# Mutating an antibody against cytochrome c2

The target is cytochrome c2 from Rubrivivax gelatinosus: ATPAELATKAGCAVCHQPTAKGLGPSYQEIAKKYKGQAGAPALMAERVRKGSVGIFGKLPMTPTPPARISDADLKLVIDWILKTP

The starting antibody Fv, with its heavy chain (HC) and light chain (LC) each numbered sequentially: VH: QVQLVQSGAEVKKPGSSVKVSCKASGGNFFFLATHWVRQAPGQGLEWMGGISLYYGTTDYNQRFKGRVTITADESTSTAYMELSSLRSEDTAVYYCARSITPSFEHAVLYYWGQGTLVTVSS VL: DIVMTQTPLSLSVTPGQPASISCRSSQSLLYKGKVNLLHWYLQKPGQSPQLLIYFVDDRESGVPDRFSGSGSGTDFTLKISRVEAEDVGVYYCMQALQLPPTFGQGTKLEIK

The two are predicted to dock like this:
Amino acid sequence: ATPAELATKAGCAVCHQPTAKGLGPSYQEIAKKYKGQAGAPALMAERVRKGSVGIFGKLPMTPTPPARISDADLKLVIDWILKTP
Amino acid sequence: QVQLVQSGAEVKKPGSSVKVSCKASGGNFFFLATHWVRQAPGQGLEWMGGISLYYGTTDYNQRFKGRVTITADESTSTAYMELSSLRSEDTAVYYCARSITPSFEHAVLYYWGQGTLVTVSS
Amino acid sequence: DIVMTQTPLSLSVTPGQPASISCRSSQSLLYKGKVNLLHWYLQKPGQSPQLLIYFVDDRESGVPDRFSGSGSGTDFTLKISRVEAEDVGVYYCMQALQLPPTFGQGTKLEIK
């Protein structure tokens, strides 16, 4: 499955779109924030697993459990997001 | 657009049960948490409980301690709230609402059904 | 449970005049030092509640800019800069920090 399909299956697409802001930031906005940061993939994975608040806006991002996306597939999705022009 | 359509008004006798349905269209039924809120005549709003299919969890306001059961059927995109051992004080309008996240914690009740009047009288 | 106290419980306002509604919580609504989890709903006569303002000061789509919210911690305010006939109804604040989420008693706004 493509990274986009994995993200949709995990529920990411409900709040995140490739270039437009929805309930959460676009993938483009996320990529822009994290580009050039050492350790960004690991930090993003932690924030996806534990949830986050106040990084991009006020709506809390809720935890995404392993049952919804495996660690390996999450890595594929995160790497794909970070490549968003 | 998310739309929530609830079952019709009911008249019940004390001691019986009522089950109110809430059919959702639009949005991601599996992902978005469903809540139940009631409003007695002339009174404010009271949260009854919620269900998250995404997390596989339910939670209930302890005020209803054991009398409320919330379920959902993904295949029909319908959530249900059943209130048992009805009393006259349970006469109220019962609303379903949906959050914009999969958790019923820290929720914004963004979408609301039209409400279902349940009247409990002898 | 977090207790939410609204004042006043009733307002009668001449059209074009401002209105202000206070909402106080029994404990801080600041989540993880970053976001206050306080929302405002409007229930117009004969209708379901509808989201008006979320996260203290973010207006929902379609809500006129004459509505504004402010506050932090335990004290929050909803203001209407110029009340119009369509603004009648009952306004509720709600905390979403802890389960169960709880509502204020409601503030009924009427036109004088």

All structures and binding effects described here are computed predictions, not measurements.

## Round 1: HC L to Y at position 32, HC P to Y at position 102

Problem: HC L32 in CDR-H1 grazes target V14, and HC P102 in CDR-H3 rests against target T62. What happens when both become tyrosine?

Solution: The pair is predicted to be tolerated, without gain, so the starting design remains the parent. HC Y32 reaches target V14 and L23. HC Y102 leaves target T62 for G11 and V14, hydrogen-bonding to the G11 backbone. Gains and costs may cancel.

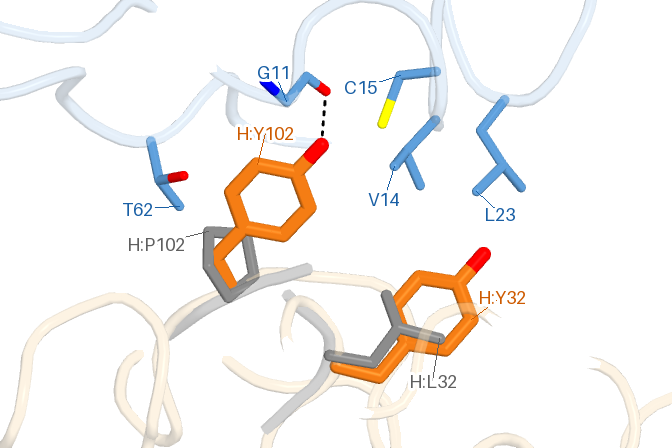
HC P to Y at position 102 and L to Y at position 32, old side chains gray and new ones orange, with target G11, V14, L23 and T62 in blue. Here and below, any dashes link polar atoms that lie close in one sampled model; the text goes by what most predictions agree on, which may be fewer bonds.

## Round 2: LC F to D at position 55

Problem: LC F55 in CDR-L2 lies against target K58, L59 and P60, and its backbone hydrogen-bonds to K58. Can aspartate take its place?

Solution: Predicted affinity is far lower, and the parent stays. No reliable bound arrangement emerges. Although an acid could pair with the lysine, it probably cannot replace the ring's cover over this largely nonpolar patch.

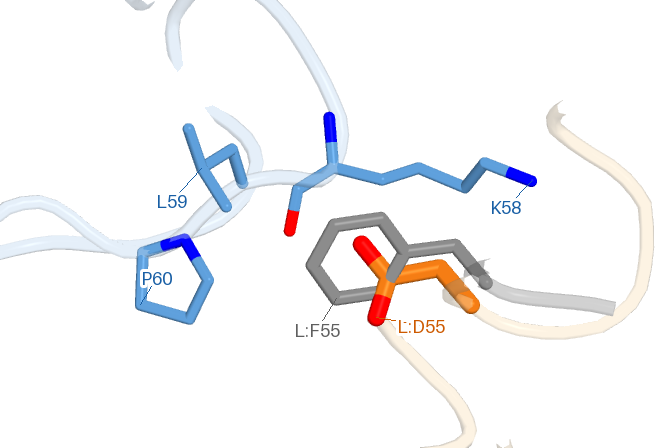
LC F to D at position 55, with target K58, L59 and P60.

## Round 3: HC Y to W at position 55, LC Y to A at position 31

Problem: HC Y55 in CDR-H2 hydrogen-bonds to target T62 and the P63 backbone while touching P63 and P65. LC Y31 in CDR-L1 contacts target V53. How do tryptophan and alanine, respectively, fare?

Solution: The pair comes out far behind in the prediction and is dropped. Its placement on the target is uncertain. Tryptophan lacks the hydroxyl and alanine lacks the whole ring, so either loss could be responsible.

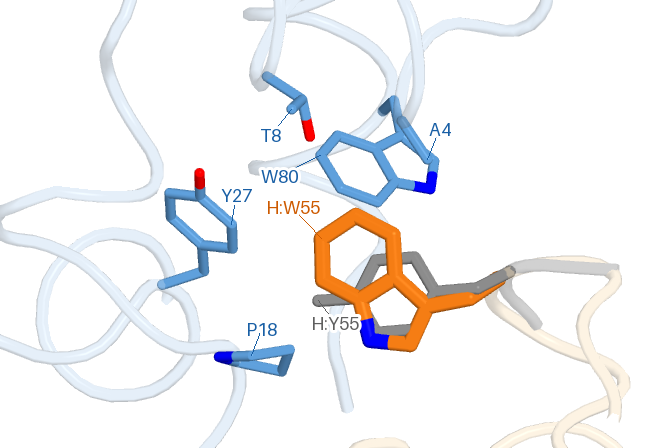
HC Y to W at position 55, with the parent overlaid on the new pose and target A4, T8, P18, Y27 and W80 drawn.

## Round 4: HC Y to F at position 54, HC L to A at position 109

Problem: HC Y54 in CDR-H2 hydrogen-bonds to the target A10 backbone, touches P65 and R68, and bonds to R68 through its own backbone. HC L109 in CDR-H3 has no stable target contact. What does trimming both do?

Solution: Predicted affinity is about unchanged, and the parent is retained. HC F54 loses target A10 and P65 but keeps the R68 interactions. Elsewhere, HC F31 picks up target C15, and LC K34 picks up target G54. The hydroxyl seems dispensable in this combination.

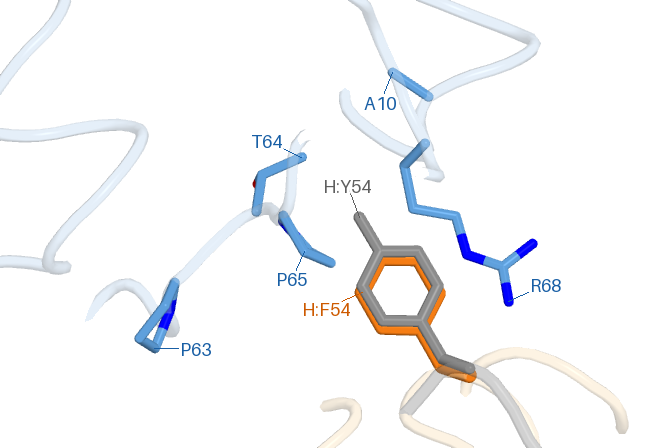
HC Y to F at position 54, with target A10, P65 and R68.

## Round 5: HC Y to N at position 54, HC T to R at position 101

Problem: HC Y54 engages target A10, P65 and R68, while HC T101 in CDR-H3 sits against target L59. Do asparagine and arginine suit these sites?

Solution: Together they are predicted to be severely damaging and are discarded. The modelled complex is too uncertain to read. Losing the ring beside target R68, or placing a long, charged side chain beside nonpolar L59, might explain it.

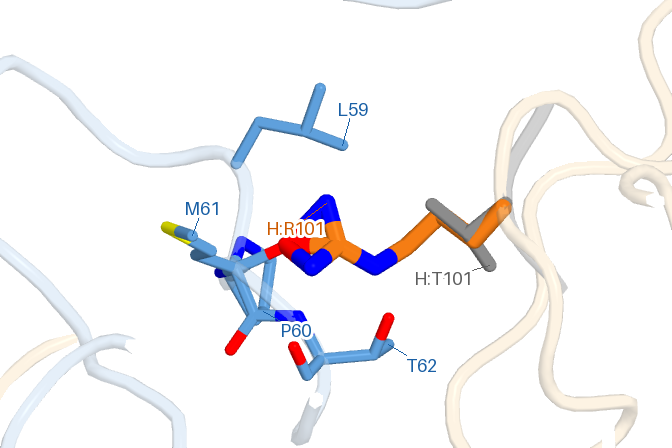
HC T to R at position 101, with target L59, P60, M61 and T62.

## Round 6: LC F to Q at position 55, LC D to E at position 57

Problem: In CDR-L2, LC F55 covers target K58, L59 and P60, and LC D57 forms a salt bridge with K58. What follows from a neutral amide and a longer acid?

Solution: The variant falls far behind in the prediction, with no dependable pose, and the parent stands. As in round 2, a polar group replaces the ring, a plausible cause. The longer acid may also misalign the salt bridge.

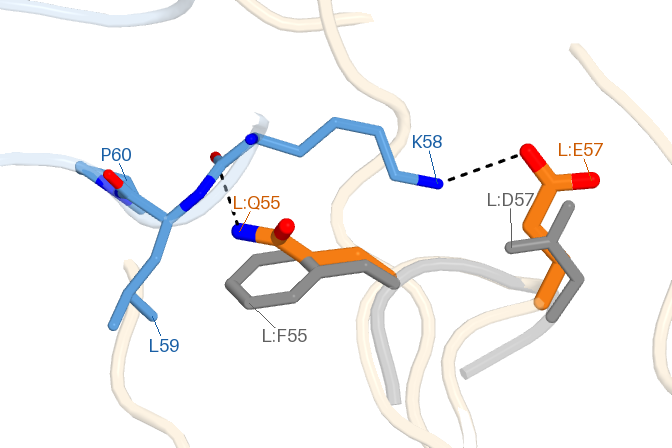
LC F to Q at position 55 and D to E at position 57, with target K58, L59 and P60.

## Round 7: LC D to W at position 57

Problem: LC D57 pairs its charge with target K58. Can tryptophan, whose ring often lies well along lysine, substitute?

Solution: Predicted affinity is much lower, so aspartate stays. The antibody finds no convincing position on the target. The site probably needs a compact acid, though lost charge and added bulk cannot be separated here.

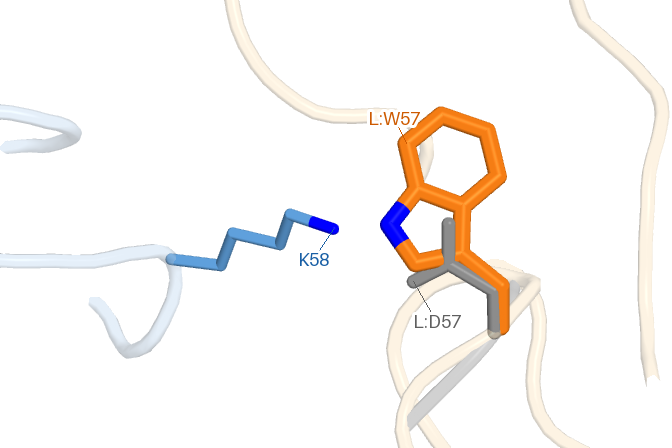
LC D to W at position 57, with target K58.

## Round 8: HC I to M at position 100, LC V to L at position 35

Problem: HC I100 in CDR-H3 touches target L23 and L59, and LC V35 in CDR-L1 touches target V53 and K58. How does exchanging each for another hydrophobic residue turn out?

Solution: The combination is predicted to be highly damaging and is not kept. No trustworthy structure shows which mutation matters. Both remove a branch next to the backbone and extend the side chain, suggesting that shape matters at one site or both.

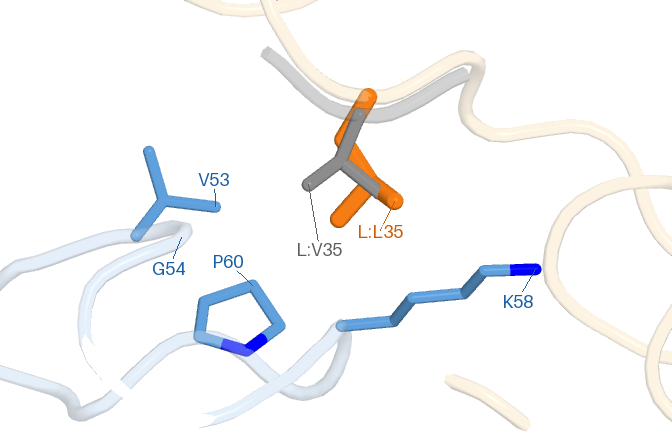
LC V to L at position 35, with target V53, G54, K58 and P60.

## Round 9: HC L to F at position 32

Problem: HC L32 makes only glancing contact with target V14. What does phenylalanine do here?

Solution: Predicted affinity is higher, and this becomes the parent. HC F32 settles against target V14 and L23, while HC F31 gains target C15. The ring probably fills nonpolar space that leucine leaves open. Tyrosine reaches the same residues in round 1, where its hydroxyl or the accompanying mutation may offset the benefit.

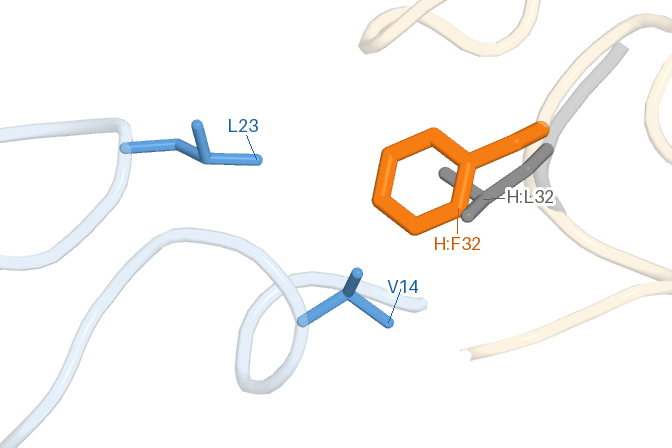
HC L to F at position 32, with target V14 and L23.

## Round 10: HC E to R at position 105, LC L to M at position 37

Problem: Neither HC E105 in CDR-H3 nor LC L37 in CDR-L1 consistently touches the target. Do a charge reversal and a methionine matter?

Solution: The pair comes out slightly ahead in the prediction, and both mutations join the parent. LC M37 now reaches target P60, while HC R105 makes no lasting contact. Methionine's flexible, nonpolar chain may suit the proline ring, but the charge change could also contribute.

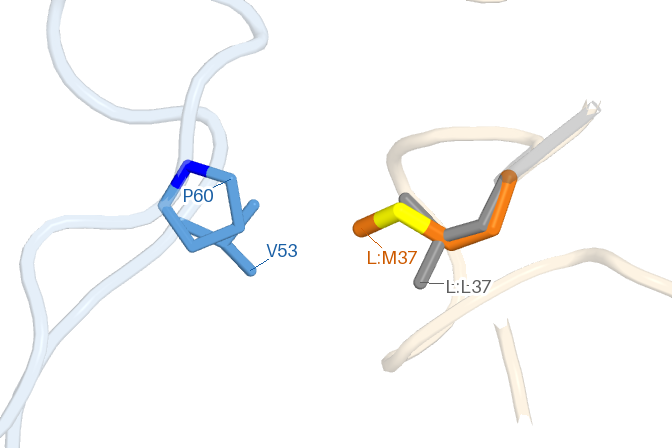
LC L to M at position 37, with target V53 and P60.

## Round 11: HC F to I at position 30

Problem: HC F30 in CDR-H1 lies against target R68. How does isoleucine compare?

Solution: Predicted affinity is lower, so phenylalanine remains. HC I30 only brushes target R68. Despite new contacts elsewhere, HC F31 loses target C15 and HC F32 loses target L23. A flat ring likely suits arginine better and may help position its neighbours.

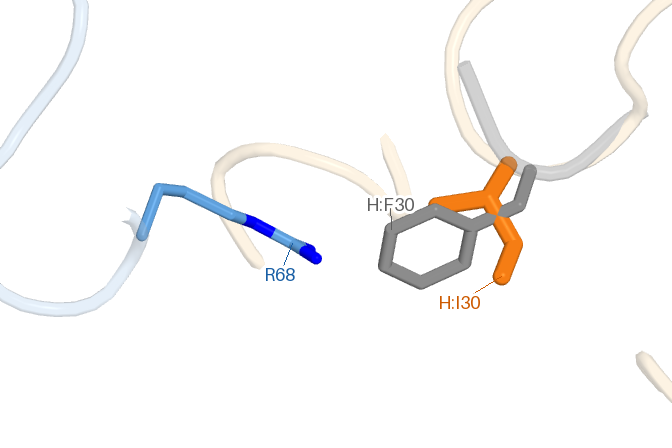
HC F to I at position 30, with target R68.

## Round 12: HC A to P at position 107

Problem: HC A107 in CDR-H3 has no persistent target contact. What comes of restricting its backbone with proline?

Solution: The mutation is predicted to be tolerated, with no advantage, and is not adopted. HC P107 also stays off the target. HC Y55 gains packing against target T62, while HC Y54 loses its backbone hydrogen bond to target R68, possibly an even trade.

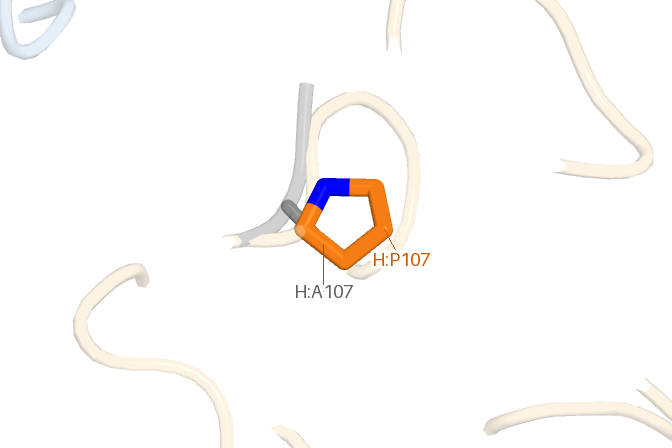
HC A to P at position 107, with no target residue near enough to draw.

## Round 13: HC Y to V at position 55, LC V to D at position 35

Problem: HC Y55 hydrogen-bonds to target T62 and P63 and touches P65. LC V35 meets target V53 and K58. What is the effect of valine and aspartate, respectively?

Solution: Predicted affinity is far lower, and the parent is unchanged. No bound geometry is credible. Valine cannot reproduce tyrosine's side-chain hydrogen bonds, and aspartate may bury a charge against target V53. Either could account for the loss.

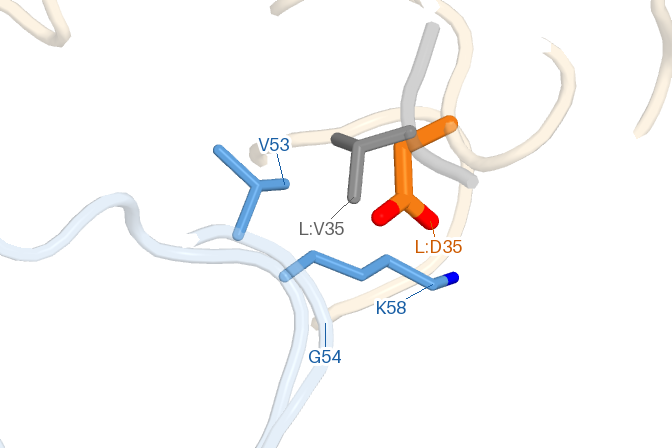
LC V to D at position 35, with target V53, G54 and K58.

## Round 14: LC N to Y at position 36

Problem: LC N36 in CDR-L1 holds no steady contact with the target. Does a larger, aromatic residue change anything?

Solution: The variant comes out about level in the prediction and is set aside. LC Y36 does not engage the target either, so the extra bulk apparently adds nothing to the interface.

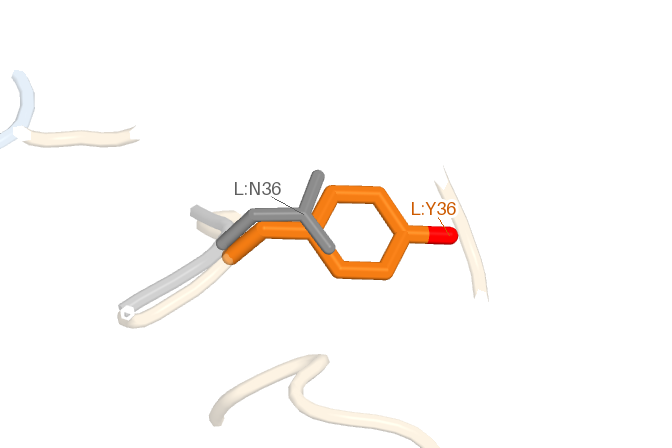
LC N to Y at position 36, with no target residue within drawing range.

## Round 15: HC S to G at position 99, HC A to P at position 107

Problem: HC S99 and HC A107 both lie in CDR-H3 without stable target contacts. How does a flexible glycine combine with a rigid proline?

Solution: The pair is predicted to be advantageous and becomes the parent. Neither new residue engages the target, so contacts do not explain the gain. Proline alone is neutral on the same parent in round 12, which points to glycine, by itself or with proline, perhaps through loop shape.

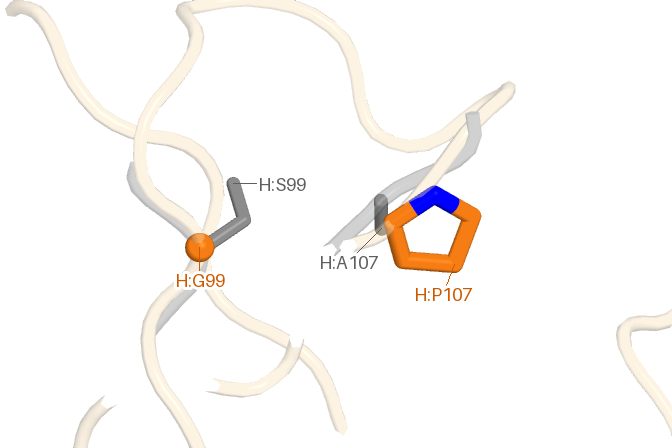
HC S to G at position 99 and A to P at position 107, with no target residue close enough to show.

## Round 16: HC F to H at position 31

Problem: HC F31 in CDR-H1 covers target G11, V14 and C15. Can histidine's ring do the same job?

Solution: Histidine comes out behind in the prediction and is rejected. HC H31 keeps only target V14, and among other shifts HC P102 loses target T62. A smaller, more polar ring probably matches this nonpolar surface less well.

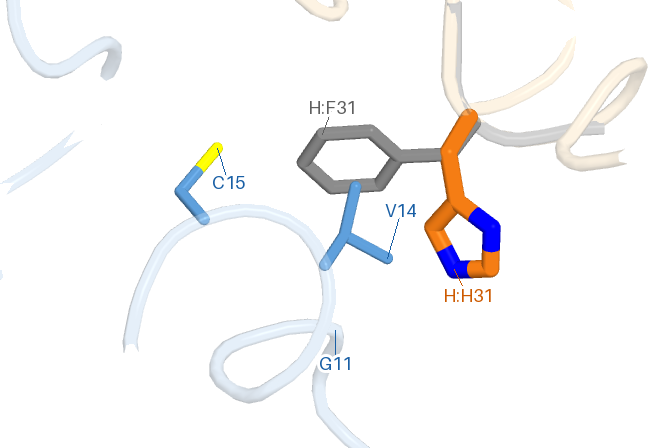
HC F to H at position 31, with target G11, V14 and C15.

## Round 17: HC I to V at position 100

Problem: HC I100 spans target L23 and L59. What does shortening it by one carbon do?

Solution: Predicted affinity is lower, and the parent keeps isoleucine. HC V100 retains target L59 but loses L23, while HC T101 gains target T62. The smaller side chain may leave the site underfilled.

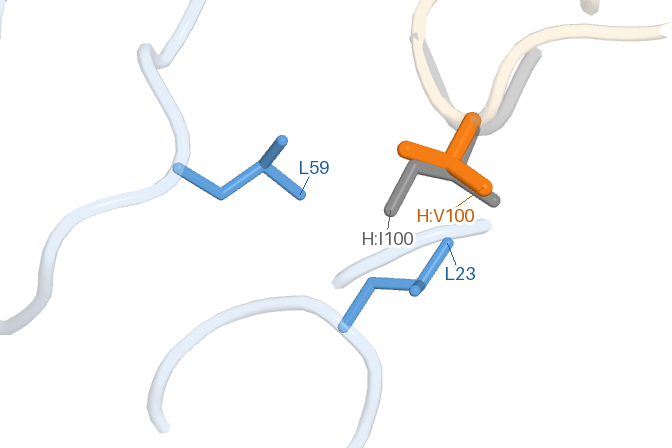
HC I to V at position 100, with target L23 and L59.

## Round 18: HC I to L at position 100

Problem: HC I100 still touches target L23 and L59. What about leucine, equal in size but differently branched?

Solution: Predicted affinity is slightly higher, and leucine is carried forward. Like valine, HC L100 contacts target L59 without L23, so losing L23 cannot by itself explain round 17. Volume and branching may matter, but the contacts do not account for this small gain.

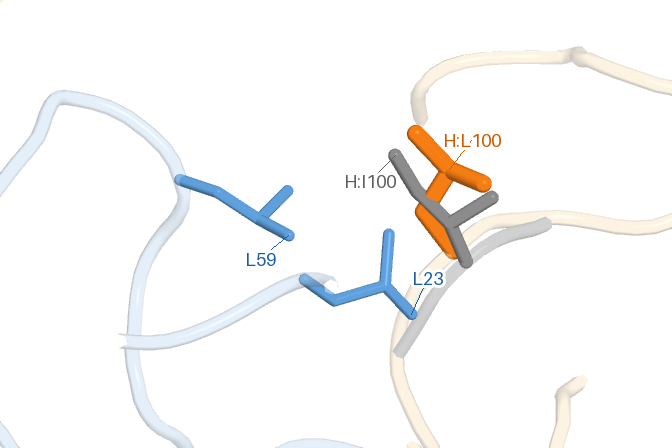
HC I to L at position 100, with target L23 and L59.

## The resulting design

The best design is the one from round 18, which comes out far ahead of the start in the prediction. Its HC carries L to F at position 32, S to G at position 99, I to L at position 100, E to R at position 105 and A to P at position 107. Its LC carries L to M at position 37.

Its sequence: VH: QVQLVQSGAEVKKPGSSVKVSCKASGGNFFFFATHWVRQAPGQGLEWMGGISLYYGTTDYNQRFKGRVTITADESTSTAYMELSSLRSEDTAVYYCARGLTPSFRHPVLYYWGQGTLVTVSS VL: DIVMTQTPLSLSVTPGQPASISCRSSQSLLYKGKVNMLHWYLQKPGQSPQLLIYFVDDRESGVPDRFSGSGSGTDFTLKISRVEAEDVGVYYCMQALQLPPTFGQGTKLEIK

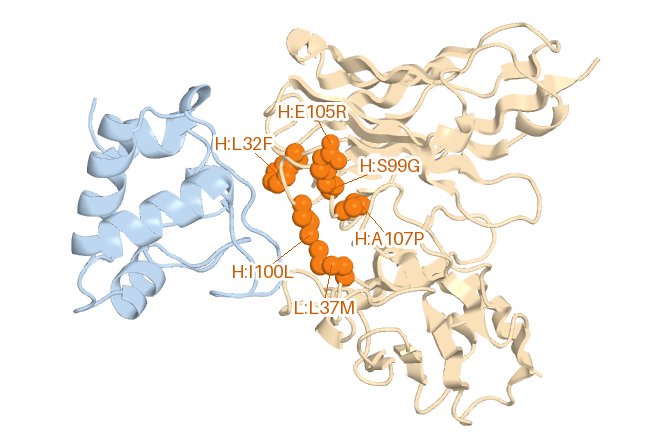
The whole final complex, target pale blue and binder pale orange, with side chains that differ from the start as orange spheres.

## What this target wants from a binder

The predictions favor nonpolar aromatic rings in CDR-H1: HC F30 against target R68, HC F31 over target G11, V14 and C15, and HC F32 against target V14 and L23. Around target K58, L59 and P60, they favor the ring of LC F55 with a short acid at LC position 57. LC D58 also forms a salt bridge with that lysine, though it is never varied.

In CDR-H3, they favor leucine at HC position 100 against target L59, slightly over isoleucine, with valine behind. HC G99 together with HC P107 is predicted to help without direct contact, and LC M37 with HC R105 adds a little.

Evidence from paired mutations is less certain. It supports keeping an aromatic ring at HC position 54, a hydrogen-bonding tyrosine at HC position 55, a small residue at HC position 101, and LC Y31 and V35 against target V53.

The predictions argue against replacing interface rings with smaller or polar side chains, trading the LC D57 salt bridge for bulk, and treating hydrophobic residues of different shapes as interchangeable.